Interviewer: The target is a Bacteroidales protein, or one domain of it, classed among the acetyltransferases, including N-acetylases of ribosomal proteins.

Target sequence: MKQSYLTNERIYLRAVEPEDMDIMYEMENDPSMWDISNFTVPYSRYVLRQYIEGSQCDVFADKQLRLMIVSKSDHDILGTIDITDFVPLHSRGEVGIAVHKNYRRQGYATDALKLLCEYAFGFLSLKQLYAHVAVDNEVCLKLFASCGFTQCGLLKNWLQVEGCYKDAVLLQCLNPRK

Starting minibinder: GSALDDALRSPEVAEKLREYVARIMAKYGPDSLQVLKMAVRVGLARIAEEEGLPKAVYEDVTDEETEEIARELRELLQ

Co-folded model of the target and the binder:
């Protein structure tokens, strides 16, 4: 049986390309329009250009994997999903996701997270994925829960936002294939 | 699969895979078969993209084929 990774009937996940700079800049510098699982630090266009140009889309080389979430029907960029902390010796990685608020409630974030889990657990054979999410980020907490992530801890004062600290929920999903 | 077998008949593809796995093995050591299996799968995907080969080269690879290649490369490269 052929196995197609990173694609379903509605979306596909692909490597970052140079034309993605504008939307990545918006996401990093105006996060209020995005449902983002992890907080980001604003970046200049110069820094983003260097990031895109340096990416090999190789989880070993980059020690991470950032994928664009693309609609098959109109080729719109819906967001990003990535493995941000790749640790091959312990067979784990951290997940981050960002989806534009214009595309919420259409199942795109759920689709993307399921595709990433299938890739991580099937193709990479990772033992687990994890994530940290601000305690007040109800949208992302529900998203991860719907995809089989469960809370395994609370990280006190983990995130700093505008000089204030927030707790983050630590979430974990174990590979059901073992 | 047959796509994988066809790809590996190319000495260039086979050498590129050996080089990729050697680099990962130099960094993480030879002991974790799981790391080497990941390196085989990621290496095949990277090479297939660079050479314009079908996605079947890395998508249709079985766990058993991946393990066999990883063990052979570990033995060869040690």
């Amino acid at each position: 049986m052929k196995q197609s990774y990173l694609t379903n009937e509605r979306i596909y996940l692909r490597a970052v390309e140079p034309e993605d700079m504008d939307i990545m800049y918006e996401m990093e510098n105006d996060p209020s329009m995005w449902d983002i699982s992890n907080f980001t630090v604003p970046y200049s266009r110069y820094v983003l250009r260097q990031y895109i140009e340096g990416s090999q889309c190789d989880v070993f080389a980059d020690k991470q994997l950032r994928l664009m979430i693309v609609s098959k029907s109109d080729h719109d960029i819906l967001g990003t999903i990535d493995i941000t902390d790749f640790v091959p010796l312990h067979s784990r990685g951290e997940v981050g996701i960002a989806v534009h608020k214009n595309y919420r409630r259409q199942g795109y974030a759920t689709d993307a997270l399921k595709l990433l889990c299938e890739y991580a657990f099937g193709f990479l054979s990772l033992k687990q994925l994890y994530a940290h999410v601000a305690v007040d980020n109800e949208v992302c907490l529900k998203l991860f829960a719907s995809c089989g992530f469960t809370q395994c801890g609370l990280l006190k004062n983990w995130l700093q936002v505008e000089g204030c600290y927030k707790d983050a929920v630590l979430l974990q999903c174990l590979n059901p294939r073992k | 699969g047959s796509a994988l077998d066809d790809a590996l008949r190319s000495p260039e593809v086979a050498e590129k895979l050996r080089e990729y796995v050697a680099r990962i093995m130099a960094k993480y050591g030879p002991d974790s078969l799981q790391v080497l299996k990941m390196a085989v799968r990621v290496g095949l995907a990277r090479i297939a993209e660079e050479e314009g080969l079908p996605k079947a080269v890395y998508e249709d690879v079985t766990d058993e084929e991946t393990e066999e290649i990883a063990r052979e490369l570990r033995e060869l490269l040690q």

Designer: All structures and effects on binding here are computed, not measured.

Interviewer: With that minibinder as the template, the first trial changes its Tyr20 to Ile and Tyr58 to Phe. What happens?

Designer: Tyr20 hydrogen-bonds to target Asp58, and Tyr58 rests against target Phe123. The pair is expected to hurt badly, leaving no reliable binding pose. Losing the Asp58 bond may contribute, but the two effects can't be separated.

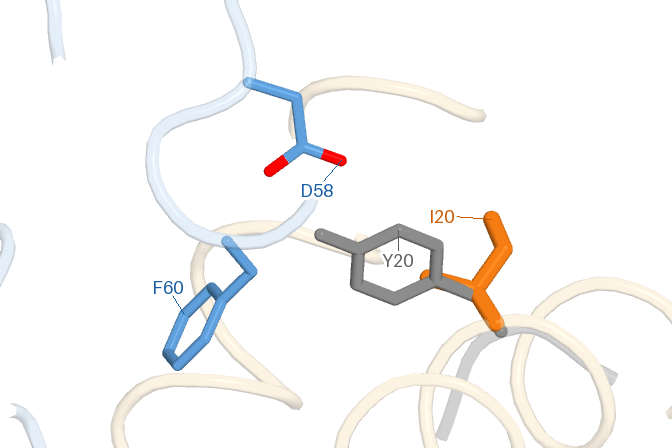
Tyr20 to Ile near target Asp58 and Phe60, with the old side chain gray, the new one orange and target residues blue. Throughout, dashed lines are the polar contacts of just the one model drawn; some don't hold up in repeat predictions, and the text doesn't count them.

Interviewer: What about Val35 to Trp with Met38 to Trp?

Designer: Val35 touches target Pro88 and Leu89, while Met38 nestles among target Phe60, Phe86, Pro88, Leu124 and Leu126. The predicted effect is strongly negative. The binder can't be placed with confidence, perhaps because two bulky rings overfill this hydrophobic patch.

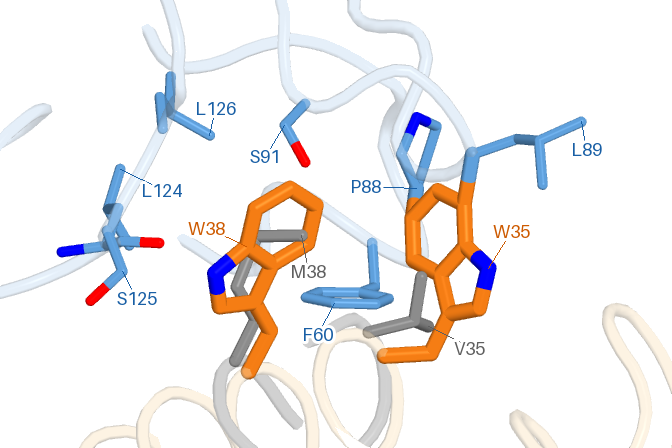
Val35 to Trp and Met38 to Trp near target Phe60, Pro88, Leu89 and Leu124.

Interviewer: And Ala39 to Ile?

Designer: Ala39, on helix 3, meets target Phe60. The mutation is predicted to be damaging. The pose becomes uncertain, suggesting little room for a branched side chain, even a hydrophobic one.

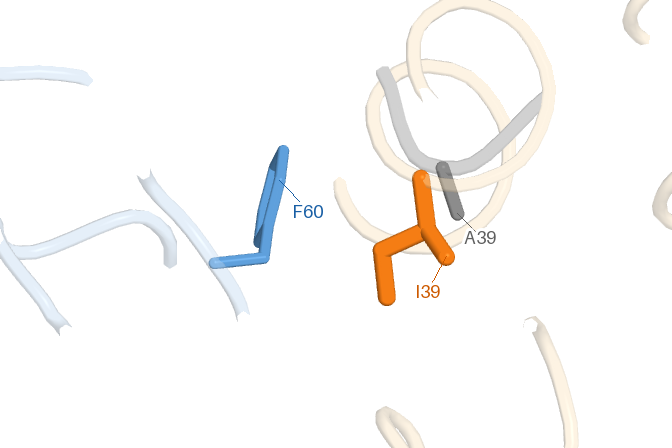
Ala39 to Ile beside target Phe60.

Interviewer: Further along that helix, Ala45 to Gln?

Designer: Ala45 only grazes target Phe123. Gln is expected to help, and it joins the template. It lies against target Tyr119 and Phe123 and hydrogen-bonds to Tyr119, so its reach and amide probably both count. Elsewhere, binder Glu59 gains a hydrogen bond to the target's Tyr5 backbone, while binder Asp60 eases off target Lys2.

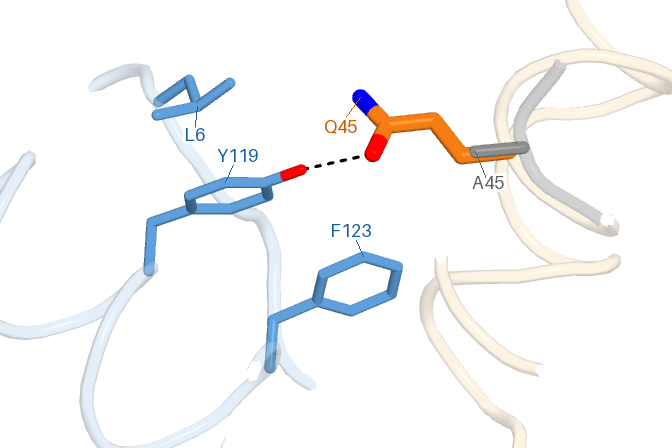
Ala45 to Gln with target Leu6, Tyr119 and Phe123.

Interviewer: How does Ala39 to Asp fare?

Designer: In this template, Ala39 just brushes target Phe60. Asp is predicted to be very damaging, and no dependable pose emerges. Burying a charge beside an aromatic ring is probably costly.

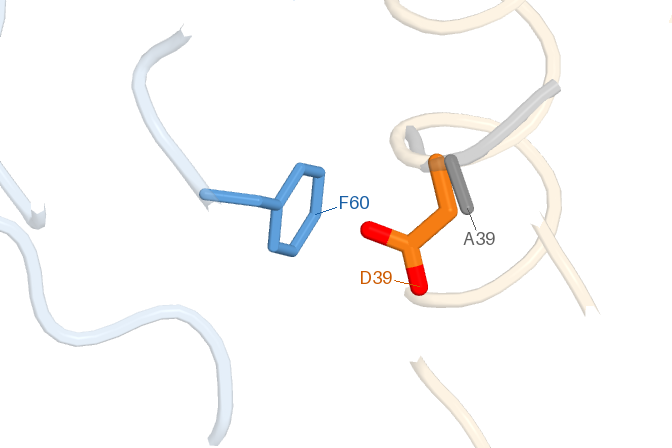
Ala39 to Asp, overlaid on the template's pose, beside target Phe60.

Interviewer: On helix 4, what does Glu59 to Arg do?

Designer: Glu59 lies along target Ser4 and Tyr5, bonding to the Tyr5 backbone. The swap is expected to hurt greatly. Arg bonds to the target's Gln3 backbone instead, and binder Gln45 loses its packing against target Tyr119. The new attachment seems a poor substitute.

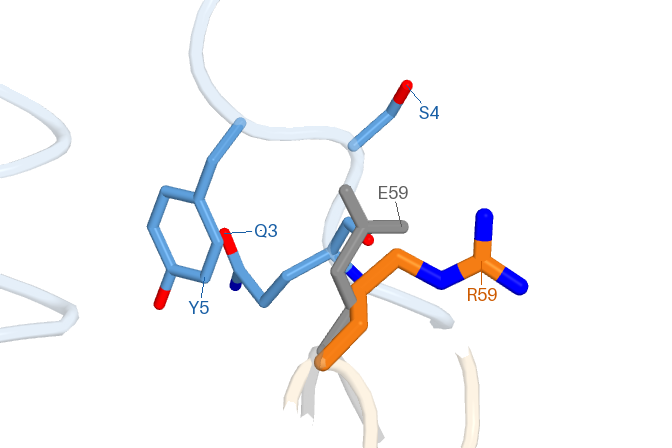
Glu59 to Arg with target Gln3, Ser4 and Tyr5.

Interviewer: Tyr28 to Ile together with Arg46 to His?

Designer: Tyr28, on helix 2, covers target Phe60, Pro88 and Leu89; Arg46 lightly touches target Gln56 and Asp58. The predicted effect is sharply negative, with no trustworthy placement. Removing a broad ring from the hydrophobic patch is a plausible cause, though His46 may share the blame.

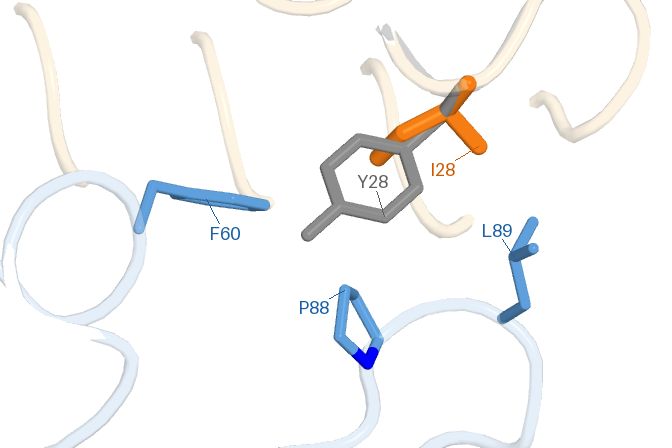
Tyr28 to Ile, overlaid on the template's pose, with target Phe60, Pro88 and Leu89.

Interviewer: What about Met38 to Asp?

Designer: Met38 reaches into the target's nonpolar cluster around Phe60, Phe86 and Leu124. This is predicted to be severely damaging. The binding mode is unresolved, but a short, charged side chain would likely leave that space unfilled and be stripped of water.

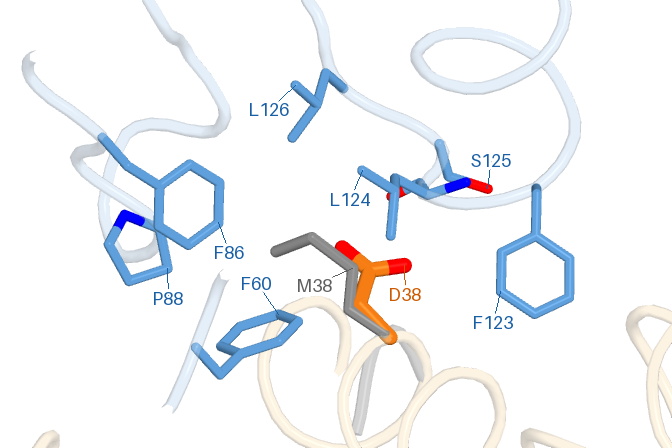
Met38 to Asp among target Phe60, Phe86, Pro88, Leu124 and Leu126.

Interviewer: And Asp60 to Ser?

Designer: Binder Asp60 skims target Lys2 and Gln3. Ser is predicted to be tolerated, with no real change, so the template keeps Asp. Ser makes no lasting contact, suggesting this position contributes little.

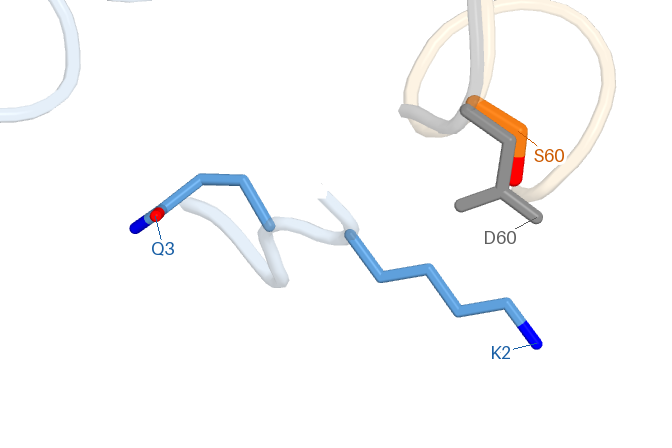
Asp60 to Ser near target Lys2 and Gln3.

Interviewer: What follows from Arg41 to Ala?

Designer: Arg41 leans on target Phe123 and hydrogen-bonds to its backbone. The mutation is expected to hurt. Ala still touches Phe123 but cannot make the side-chain bond, which probably explains the loss.

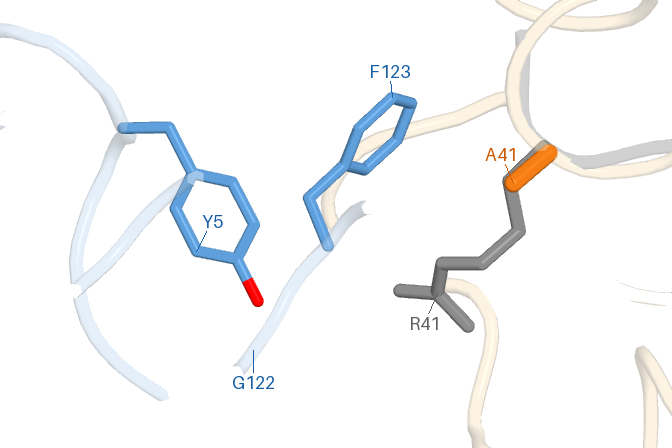
Arg41 to Ala with target Tyr5, Gly122 and Phe123.

Interviewer: And Arg41 to Leu, paired with Asp60 to Glu?

Designer: Arg41 has that bond to target Phe123, and Asp60 its faint contact with target Lys2 and Gln3. Together, the predicted effect is strongly negative. Leu contacts Phe123 and Glu meets Lys2, but the backbone bond is gone again. Nonpolar bulk may not replace it, although Glu60 could also contribute.

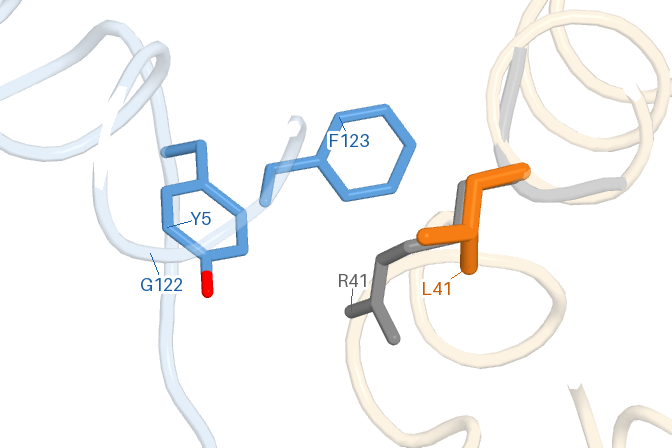
Arg41 to Leu with target Tyr5, Gly122 and Phe123.

Interviewer: How about Gln34 to Asp?

Designer: Gln34 hydrogen-bonds to target Lys178 and the backbone of target Leu124 and Ser125. The predicted effect is neutral, and Gln stays. Asp trades those bonds for a salt bridge with Lys178, while binder Met38 and Gln45 lose packing against target Pro88 and Tyr119, respectively. Gains and losses apparently cancel.

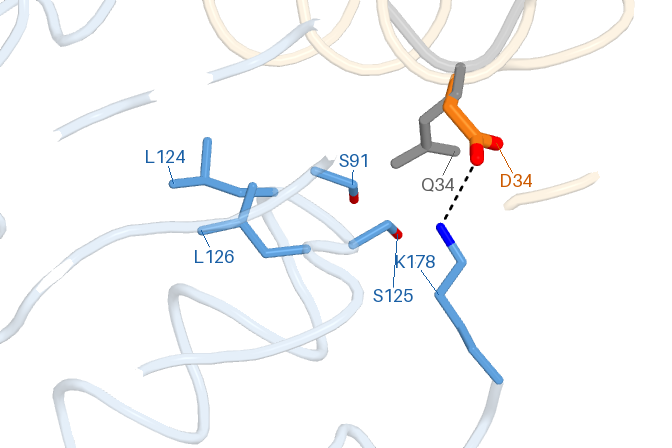
Gln34 to Asp with target Leu124, Ser125 and Lys178.

Interviewer: On helix 2, Lys27 to Glu?

Designer: Lys27 sits close to another positive charge, target Lys63. The reversal is predicted to be advantageous and enters the template. Glu forms a salt bridge with Lys63, presumably turning repulsion into attraction. Binder Val35 also gains contact with target Phe60.

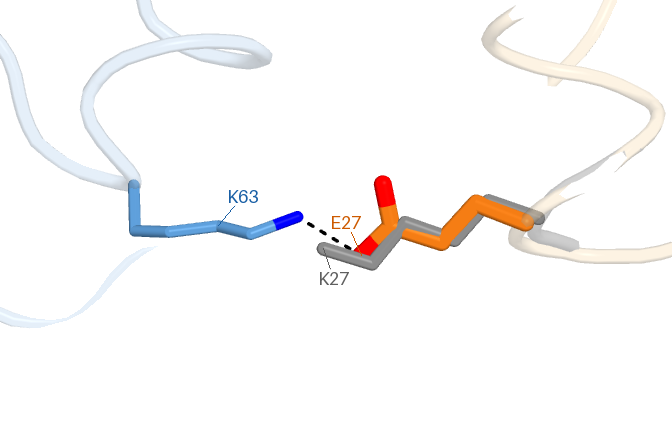
Lys27 to Glu beside target Lys63.

Interviewer: What about Gly1 to Ser with Ser32 to Asn?

Designer: Both lie in loops: Gly1 has no consistent partner, and Ser32 hardly reaches target Leu89. The pair is expected to help, and both are carried forward. Their contacts are essentially unchanged and don't explain the gain.

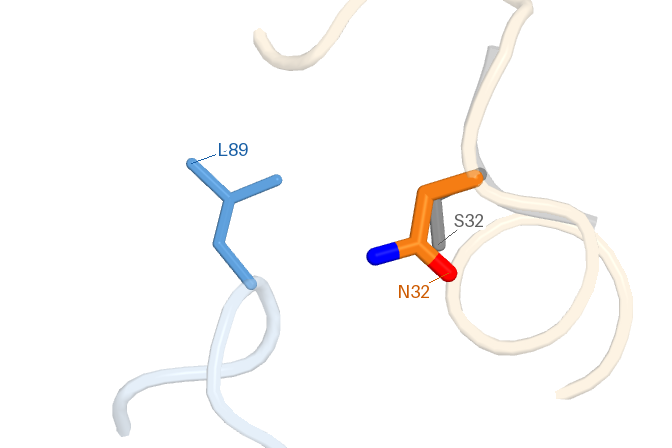
Ser32 to Asn near target Leu89.

Interviewer: Val35 to Phe with Arg41 to Glu?

Designer: Val35 now fits against target Phe60, Pro88 and Leu89, while Arg41 holds the target's Phe123 backbone. The combination is predicted to be highly damaging, without a credible pose. Phe may crowd the patch, and Glu cannot donate Arg's hydrogen bond; either could be responsible.

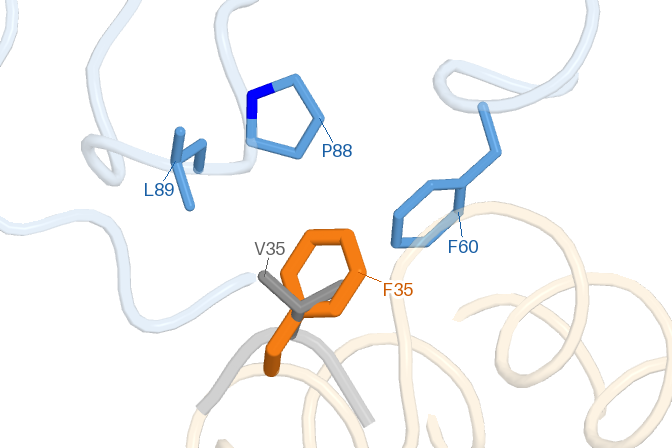
Val35 to Phe with target Phe60, Pro88 and Leu89.

Interviewer: What does Tyr58 to Glu do?

Designer: Binder Tyr58 sits against target Phe123. The predicted effect is negative. Glu still reaches Phe123, but binder Gln45 loses packing against target Tyr119, and binder Glu59 lets go of target Tyr5. The ring may brace these neighbouring contacts.

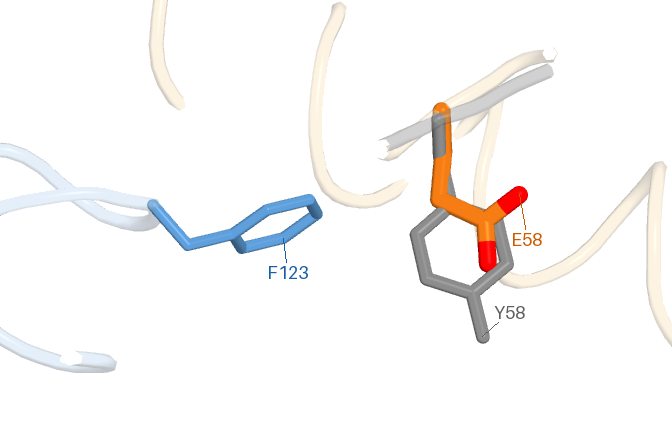
Tyr58 to Glu beside target Phe123.

Interviewer: And Glu59 to Arg on the current template?

Designer: Glu59 still contacts target Ser4 and bonds to the target's Tyr5 backbone. Arg is again expected to hurt. It shifts to target Gln3 and approaches target Lys2, probably adding repulsion to the cost of the lost bond.

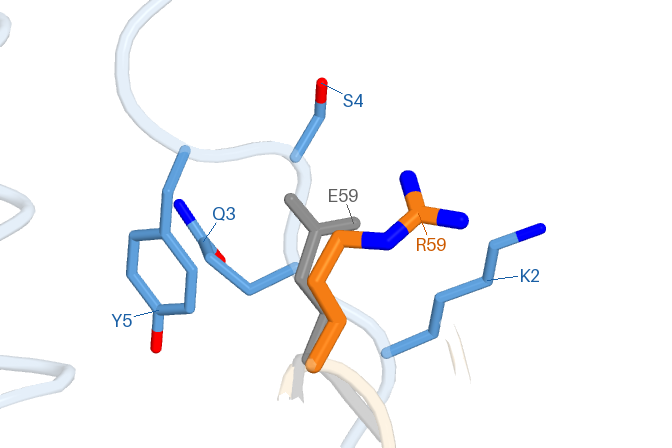
Glu59 to Arg with target Lys2, Gln3, Ser4 and Tyr5.

Interviewer: How about Glu27 to Trp with Glu59 to His?

Designer: Glu27 pairs with target Lys63, and Glu59 holds target Ser4 and Tyr5. This trial is predicted to be very damaging. Trp rests on Lys63 without a salt bridge. His stays against Ser4 and Tyr5 but bonds to the target's Gln3 backbone instead. Both lost polar interactions may matter.

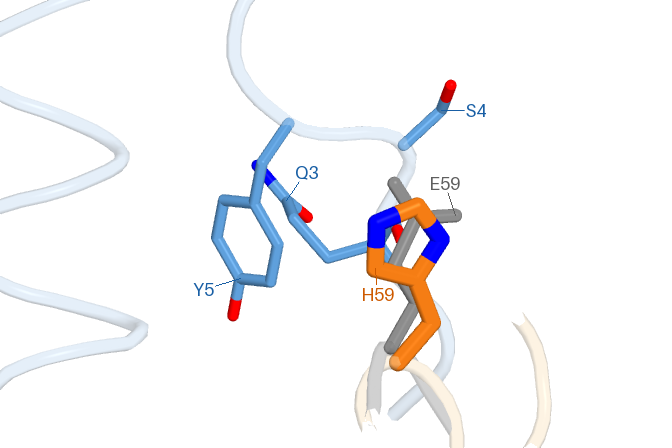
Glu59 to His with target Gln3, Ser4 and Tyr5.

Interviewer: Which design comes out best?

Designer: The one carrying Gly1 to Ser, Lys27 to Glu, Ser32 to Asn and Ala45 to Gln. Its predicted binding is far better than the starting design's, and its interface is modelled with confidence.

Final sequence: SSALDDALRSPEVAEKLREYVARIMAEYGPDNLQVLKMAVRVGLQRIAEEEGLPKAVYEDVTDEETEEIARELRELLQ

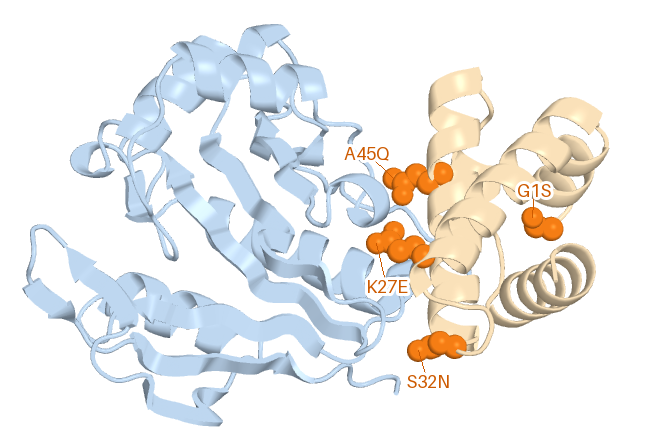
The whole final complex, with the target pale blue, the binder pale orange and side chains that differ from the start as orange spheres.

Interviewer: So what does this target want from a binder?

Designer: The predictions favor a snug hydrophobic face over the target patch around Phe60, Pro88 and Leu89, supplied by binder Ile24, Tyr28, Val35, Met38, Ala39 and Val42. That suggests a ring at 28, modest size at 35, a flexible nonpolar chain at 38 and a very small one at 39, although the evidence for 28 and 35 comes from paired mutations.

Around that core, they favor matched polar partners: an acid at 27 for target Lys63, Gln45 for target Tyr119, Arg41 for the target's Phe123 backbone and Glu59 for its Tyr5 backbone. They also favor a ring at binder position 58 against target Phe123 and, less certainly, Tyr20 bonding to target Asp58. Binder positions 34 and 60 appear more forgiving. The predictions argue against extra bulk or charge in the hydrophobic core, positive side chains at 27 or 59, and giving up the backbone bonds made by Arg41 and Glu59.